A binder at this site has to cover aromatic side chains and satisfy exposed backbone groups, while meeting acidic residues at one end and lysines at the other. The target is a bacterial transposase IS110-like N-terminal domain-containing protein, and the site lies where a helix runs alongside a strand. All structures and binding changes here come from computational prediction, not from experiment.

Target sequence: MNYKQNEKINQVKESTLVVGIDIGSTTQHARAFDWRGIELGKVFPFSNSREGFESFKAWMQHLQDKYKKLDAIVGIEPTGHYWFDLGAYLEDEGILLVMVNPYAVKQTGQ

Starting minibinder, 84 residues: QNHFDNAEDFDDEADRKDAFFDLLPEFQILLIKLERSAPKSPELRRLYERLRKEYKEILASPPDFDLARSIFIRYSKAFEKLTQ

Each variant is made from the best design so far, called the parent, and replaces it only if predicted to bind better.

## L59A

Swap in L59A and the binder is predicted to end up far weaker. In the binder's second helix, L59 rests against target E54 and S55. With alanine there is no reliable bound structure, plausibly because a methyl group cannot reach across to the target helix.

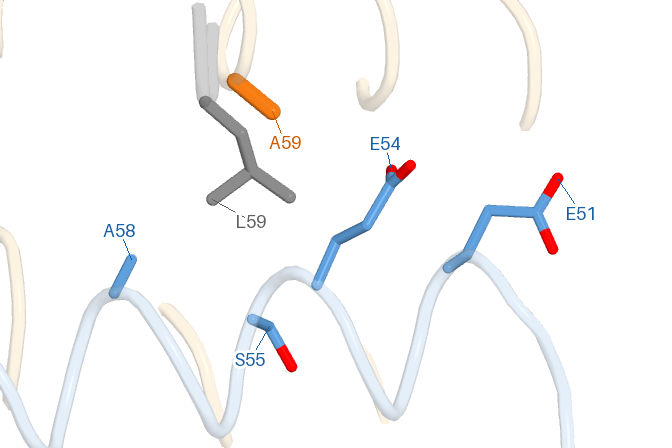
L59A beside target E51, E54, S55 and A58, with the old side chain gray, the new one orange and target residues blue. Each close-up shows one of several predicted models, with close polar atoms joined by dashes; a bond that most other predictions lack is treated as absent in the text.

## K17V/F21Y/D22T/R52F

With K17V/F21Y/D22T/R52F, modelled binding drops sharply. In the parent, K17 lies against target H62, F21 covers target A58, W59 and H62, and D22 and R52 form salt bridges with target K42 and E51, respectively. The variant cannot be placed with confidence. Removing several charges may be responsible, but no single swap can be blamed.

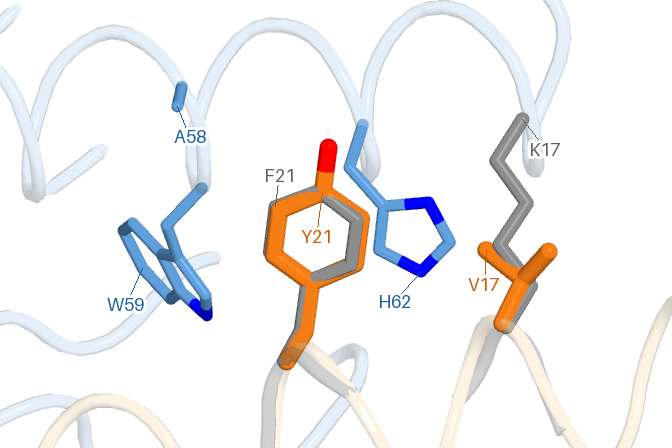
F21Y and K17V near target A58, W59 and H62, overlaid on the parent's pose.

## D18N

Predicted binding with D18N worsens. D18, in the binder's first helix, hydrogen-bonds to target H62 and forms a salt bridge with target K66. Asparagine is similar in size but neutral, and it leaves the binding mode uncertain, which suggests that the charge matters.

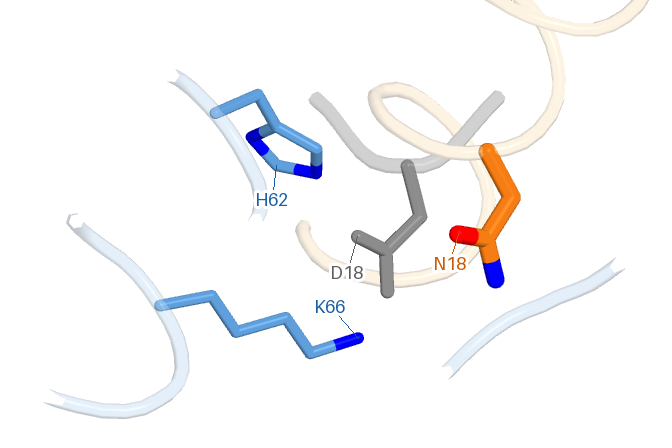
D18N beside target H62 and K66.

## Y55L

Variant Y55L is predicted to be strongly affinity-lowering. Binder Y55 leans on target E51 and hydrogen-bonds to target S55. Leucine has neither the ring nor the hydroxyl, and with no dependable complex to inspect, the two losses cannot be separated.

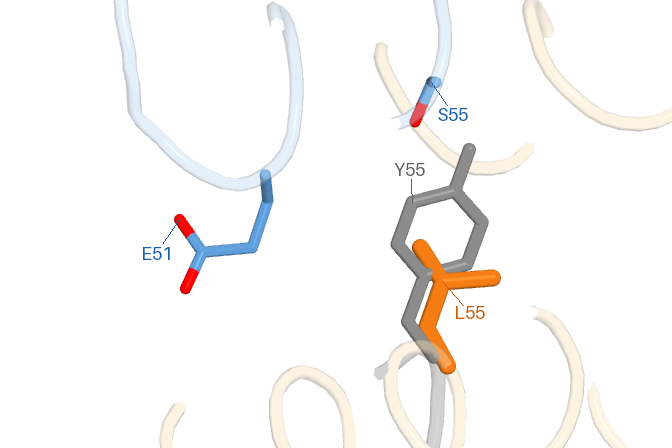
Y55L near target E51 and S55, overlaid on the parent's pose.

## F21N/I32V/R36K/Y55H

Swapping in F21N/I32V/R36K/Y55H gives a much weaker binder in the prediction, with no settled pose. The parent's I32 only grazes target T27 and S47, and its R36 has no steady partner. The likelier causes are the smaller, more polar replacements for binder F21 and Y55, which both lie on the target helix, though neither swap is isolated.

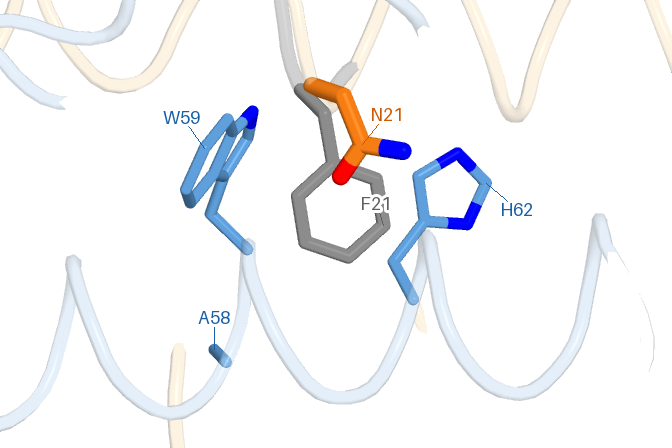
F21N near target A58, W59 and H62, overlaid on the parent's pose.

## Q28H

When Q28H is tried, computed binding falls steeply. Binder Q28 hydrogen-bonds to the backbone of target P45 and S47 and sits against target F46. Histidine yields no convincing complex. Its rigid ring may fit poorly against backbone groups, which cannot turn to meet it as a side chain could.

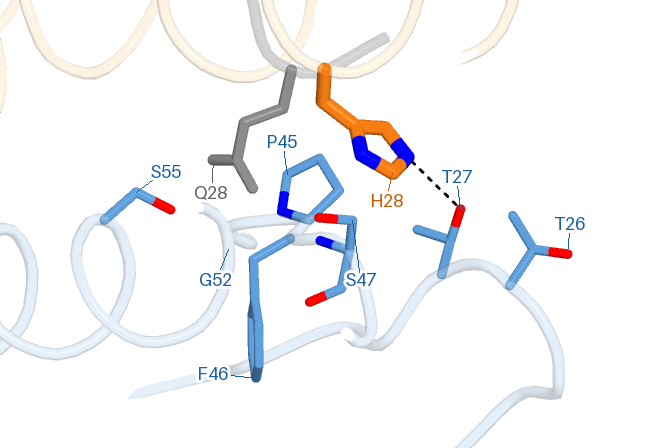
Q28H among target residues including P45, F46, S47 and S55.

## A14E

Modelled binding with A14E improves, and this variant becomes the parent. Binder A14 has no steady contact, whereas glutamate just reaches target H62 and K66. So light a touch explains little, although an extra negative charge near that lysine could help from a distance.

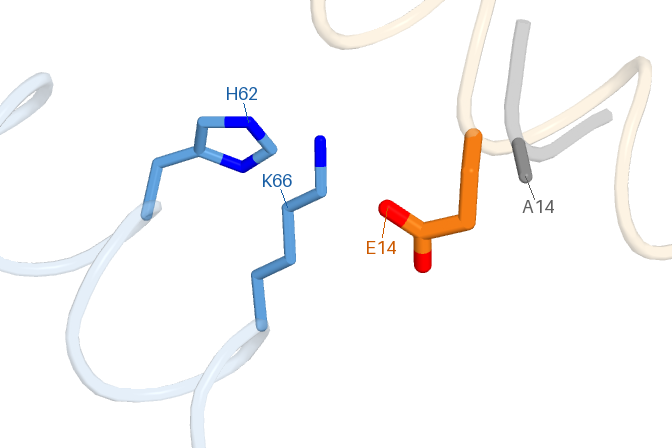
A14E beside target H62 and K66.

## L31V

Variant L31V is expected to lower affinity greatly. Binder L31 presses against target E51, and the valine version has no trustworthy bound arrangement. Valine is shorter, and its branching next to the backbone suits helices less well, so lost reach or a less stable helix could be the cause.

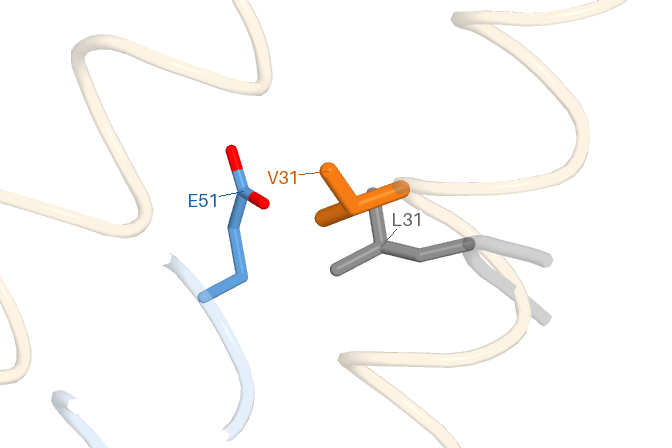
L31V beside target E51.

## F21Y

Swap in F21Y alone and the binder comes out weaker in the model. Both rings cover target A58, W59 and H62, so the contacts do not explain the loss. Any cost of accommodating the hydroxyl may depend on exactly how this parent sits.

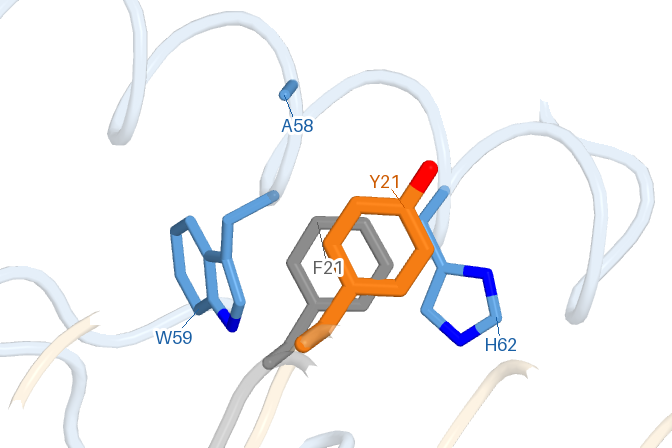
F21Y beside target A58, W59 and H62.

## K17I

With K17I, predicted binding drops a long way. Isoleucine lies against target H62 as lysine does, but its neighbours shift. Binder D18 loses its bonds to target H62 and K66, and binder P25 leaves target F44. In exchange, binder E14 pairs with target K66, F21 meets target F44, and Q28 hydrogen-bonds to target S55. These gains apparently fail to compensate, consistent with the importance of D18.

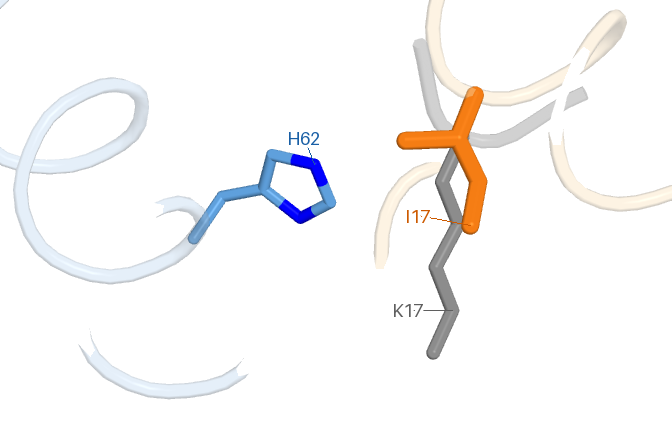
K17I beside target H62.

## L24P

Computed binding with L24P worsens severely. Binder L24 makes a hydrophobic contact with target F44, and no credible complex emerges with proline. Besides shortening the side chain, proline removes a backbone hydrogen-bond donor and may distort the first helix, especially next to the binder's own P25.

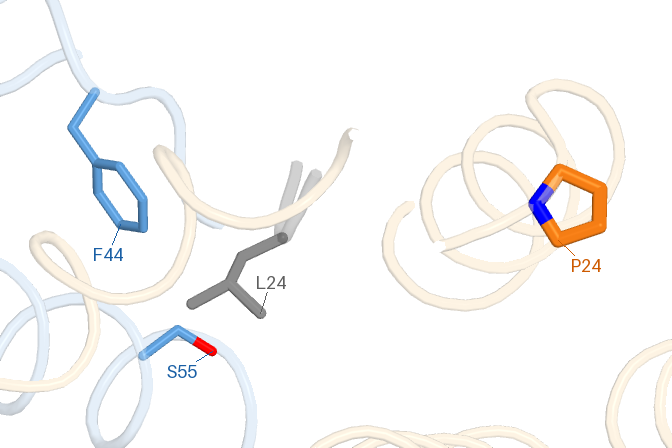
L24P near target F44 and S55, overlaid on the parent's pose.

## Q28N

Variant Q28N is predicted to be strongly affinity-enhancing and becomes the parent. In the outgoing parent, glutamine touches target F46 and hydrogen-bonds to the backbone and side chain of target S47. Asparagine bonds instead to the target's P45 backbone and S55, nestling against its P45 and F46.

The shorter amide may let the first helix seat more closely, since binder I29 now meets target P45 and binder I32 meets target T27 and S47. The gain comes despite losing the salt bridge from D22 to target K42 and the hydrogen bond from Y55 to target S55.

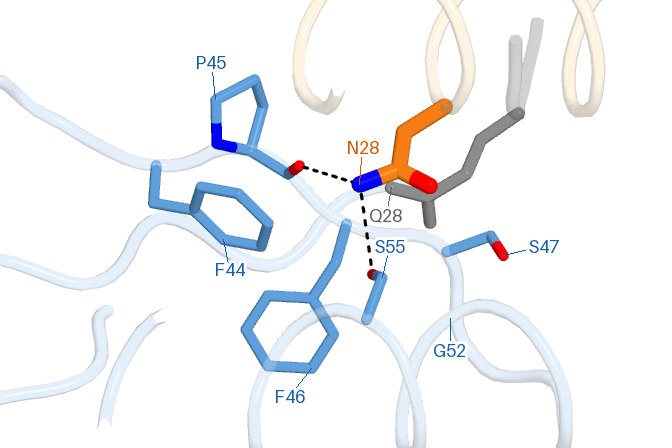
Q28N among target residues including P45, F46, S47 and S55.

## P25W

Swapping in P25W leaves a far weaker binder, according to the model. Binder P25 fits against target F44 and P45, while the tryptophan variant finds no clear docking position. There is probably too little room for so large a ring.

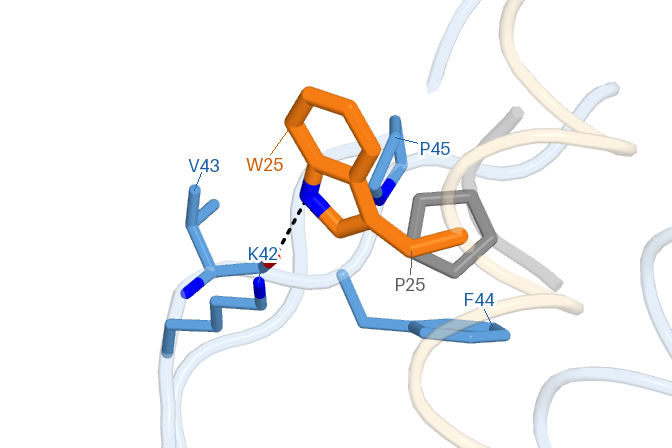
P25W beside target K42, V43, F44 and P45.

## K17I on the Q28N parent

When K17I is tried on this parent, modelled binding drops. Lysine rests on target H62, but isoleucine only brushes it, and binder I29 loses contact with target P45. As before, the swap seems to alter how the rest of the helix sits.

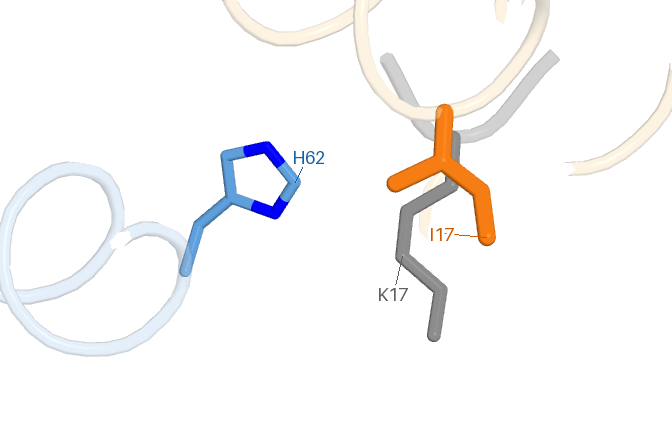
K17I beside target H62.

## K17I/F21Y/P25G/I29L

Predicted binding with K17I/F21Y/P25G/I29L improves, and all four swaps pass into the parent. I17 and G25 only skim the target residues that their predecessors lie against. Y21 still covers target A58, W59 and H62, and L29 keeps the contact with target P45. Elsewhere, binder D22 regains its salt bridge with target K42, and binder K56 settles against target E51 and pairs with its charge. Binder R52 and L59 lose their packing against target E51 and E54, respectively.

K17I and F21Y are each unfavorable alone in earlier parents, so context matters. Glycine or leucine may let the helix settle differently, but neither is tested separately.

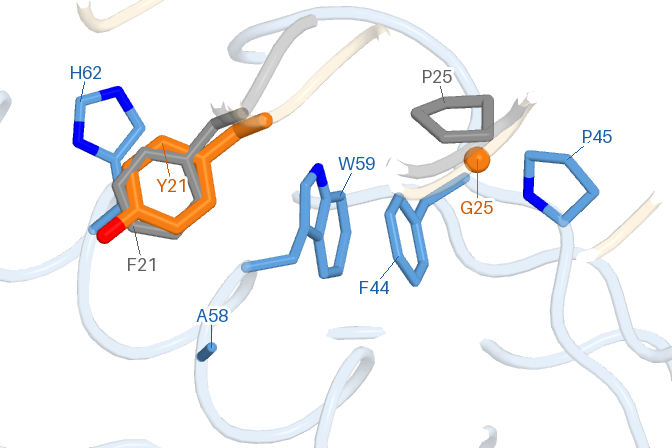
F21Y and P25G beside target F44, P45, A58, W59 and H62.

## R52N

Variant R52N is computed to be roughly affinity-preserving, and the parent stays. Arginine forms a salt bridge with target E51, which asparagine scarcely reaches. The bridge may be dispensable because binder K56 pairs with the same glutamate.

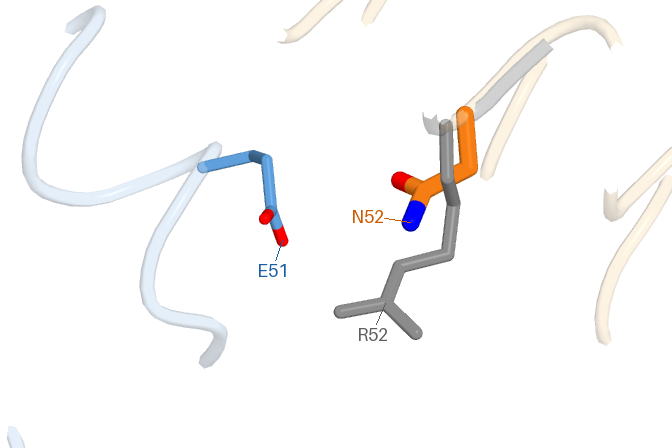
R52N beside target E51.

## Y21F

Swap in Y21F and the design is predicted to bind much like the parent, which keeps its tyrosine. Either ring covers target A58, W59 and H62. The hydroxyl appears neutral in this setting, so F21Y is unlikely to account for the gain from the four combined swaps.

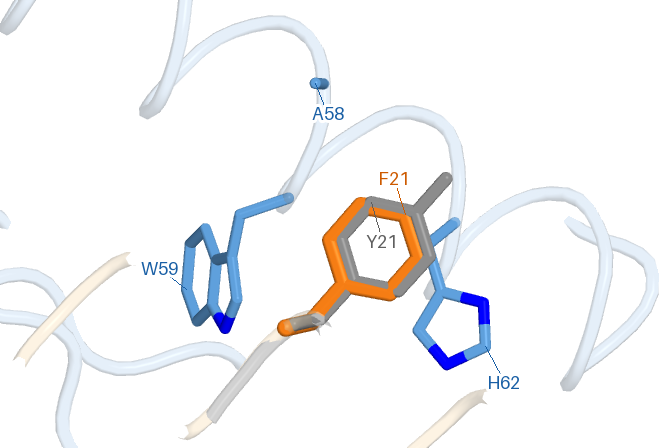
Y21F beside target A58, W59 and H62.

## What the target wants

The best design carries A14E/K17I/F21Y/P25G/Q28N/I29L. It has a confidently modelled interface and is predicted to bind far better than the starting design.

Final sequence: QNHFDNAEDFDDEEDRIDAFYDLLGEFNLLLIKLERSAPKSPELRRLYERLRKEYKEILASPPDFDLARSIFIRYSKAFEKLTQ

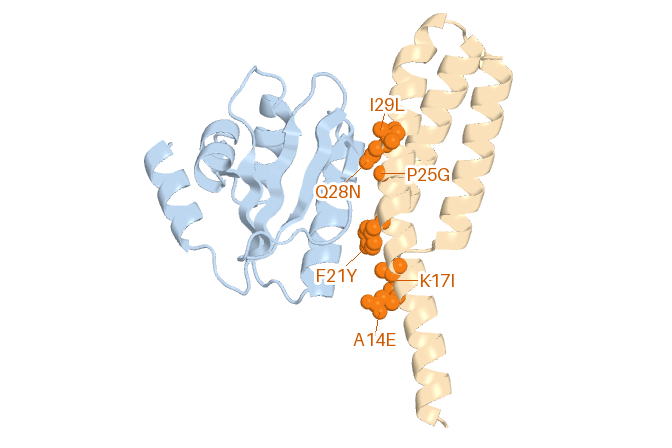
The final complex, with the target pale blue, the binder pale orange and side chains that differ from the start as orange spheres.

Along the binder's first helix, the predictions favor a short amide at position 28, where asparagine links the target's P45 backbone and S55. They also favor aspartate at 18 facing target H62 and K66, glutamate nearby at 14, an aromatic ring at 21 over target A58, W59 and H62, and leucines at 24 and 31. Position 25 appears to need a small residue. Binder L29 and I32 extend the hydrophobic contact, while D22 pairs with target K42 and R36 hydrogen-bonds to target T26, though none of these four is tested alone.

On the second helix, the predictions favor keeping Y55 and L59 against target E51 and S55. A positive charge near that glutamate seems suitable, but binder R52 is replaceable once K56 is engaged.

They argue against histidine at binder position 28, bulk at 25, proline at 24, loss of charge at 18, and smaller side chains at 31, 55 or 59. Lysine is the safer choice at 17 unless isoleucine arrives with its accompanying swaps, so a result from one parent needs checking again in the next.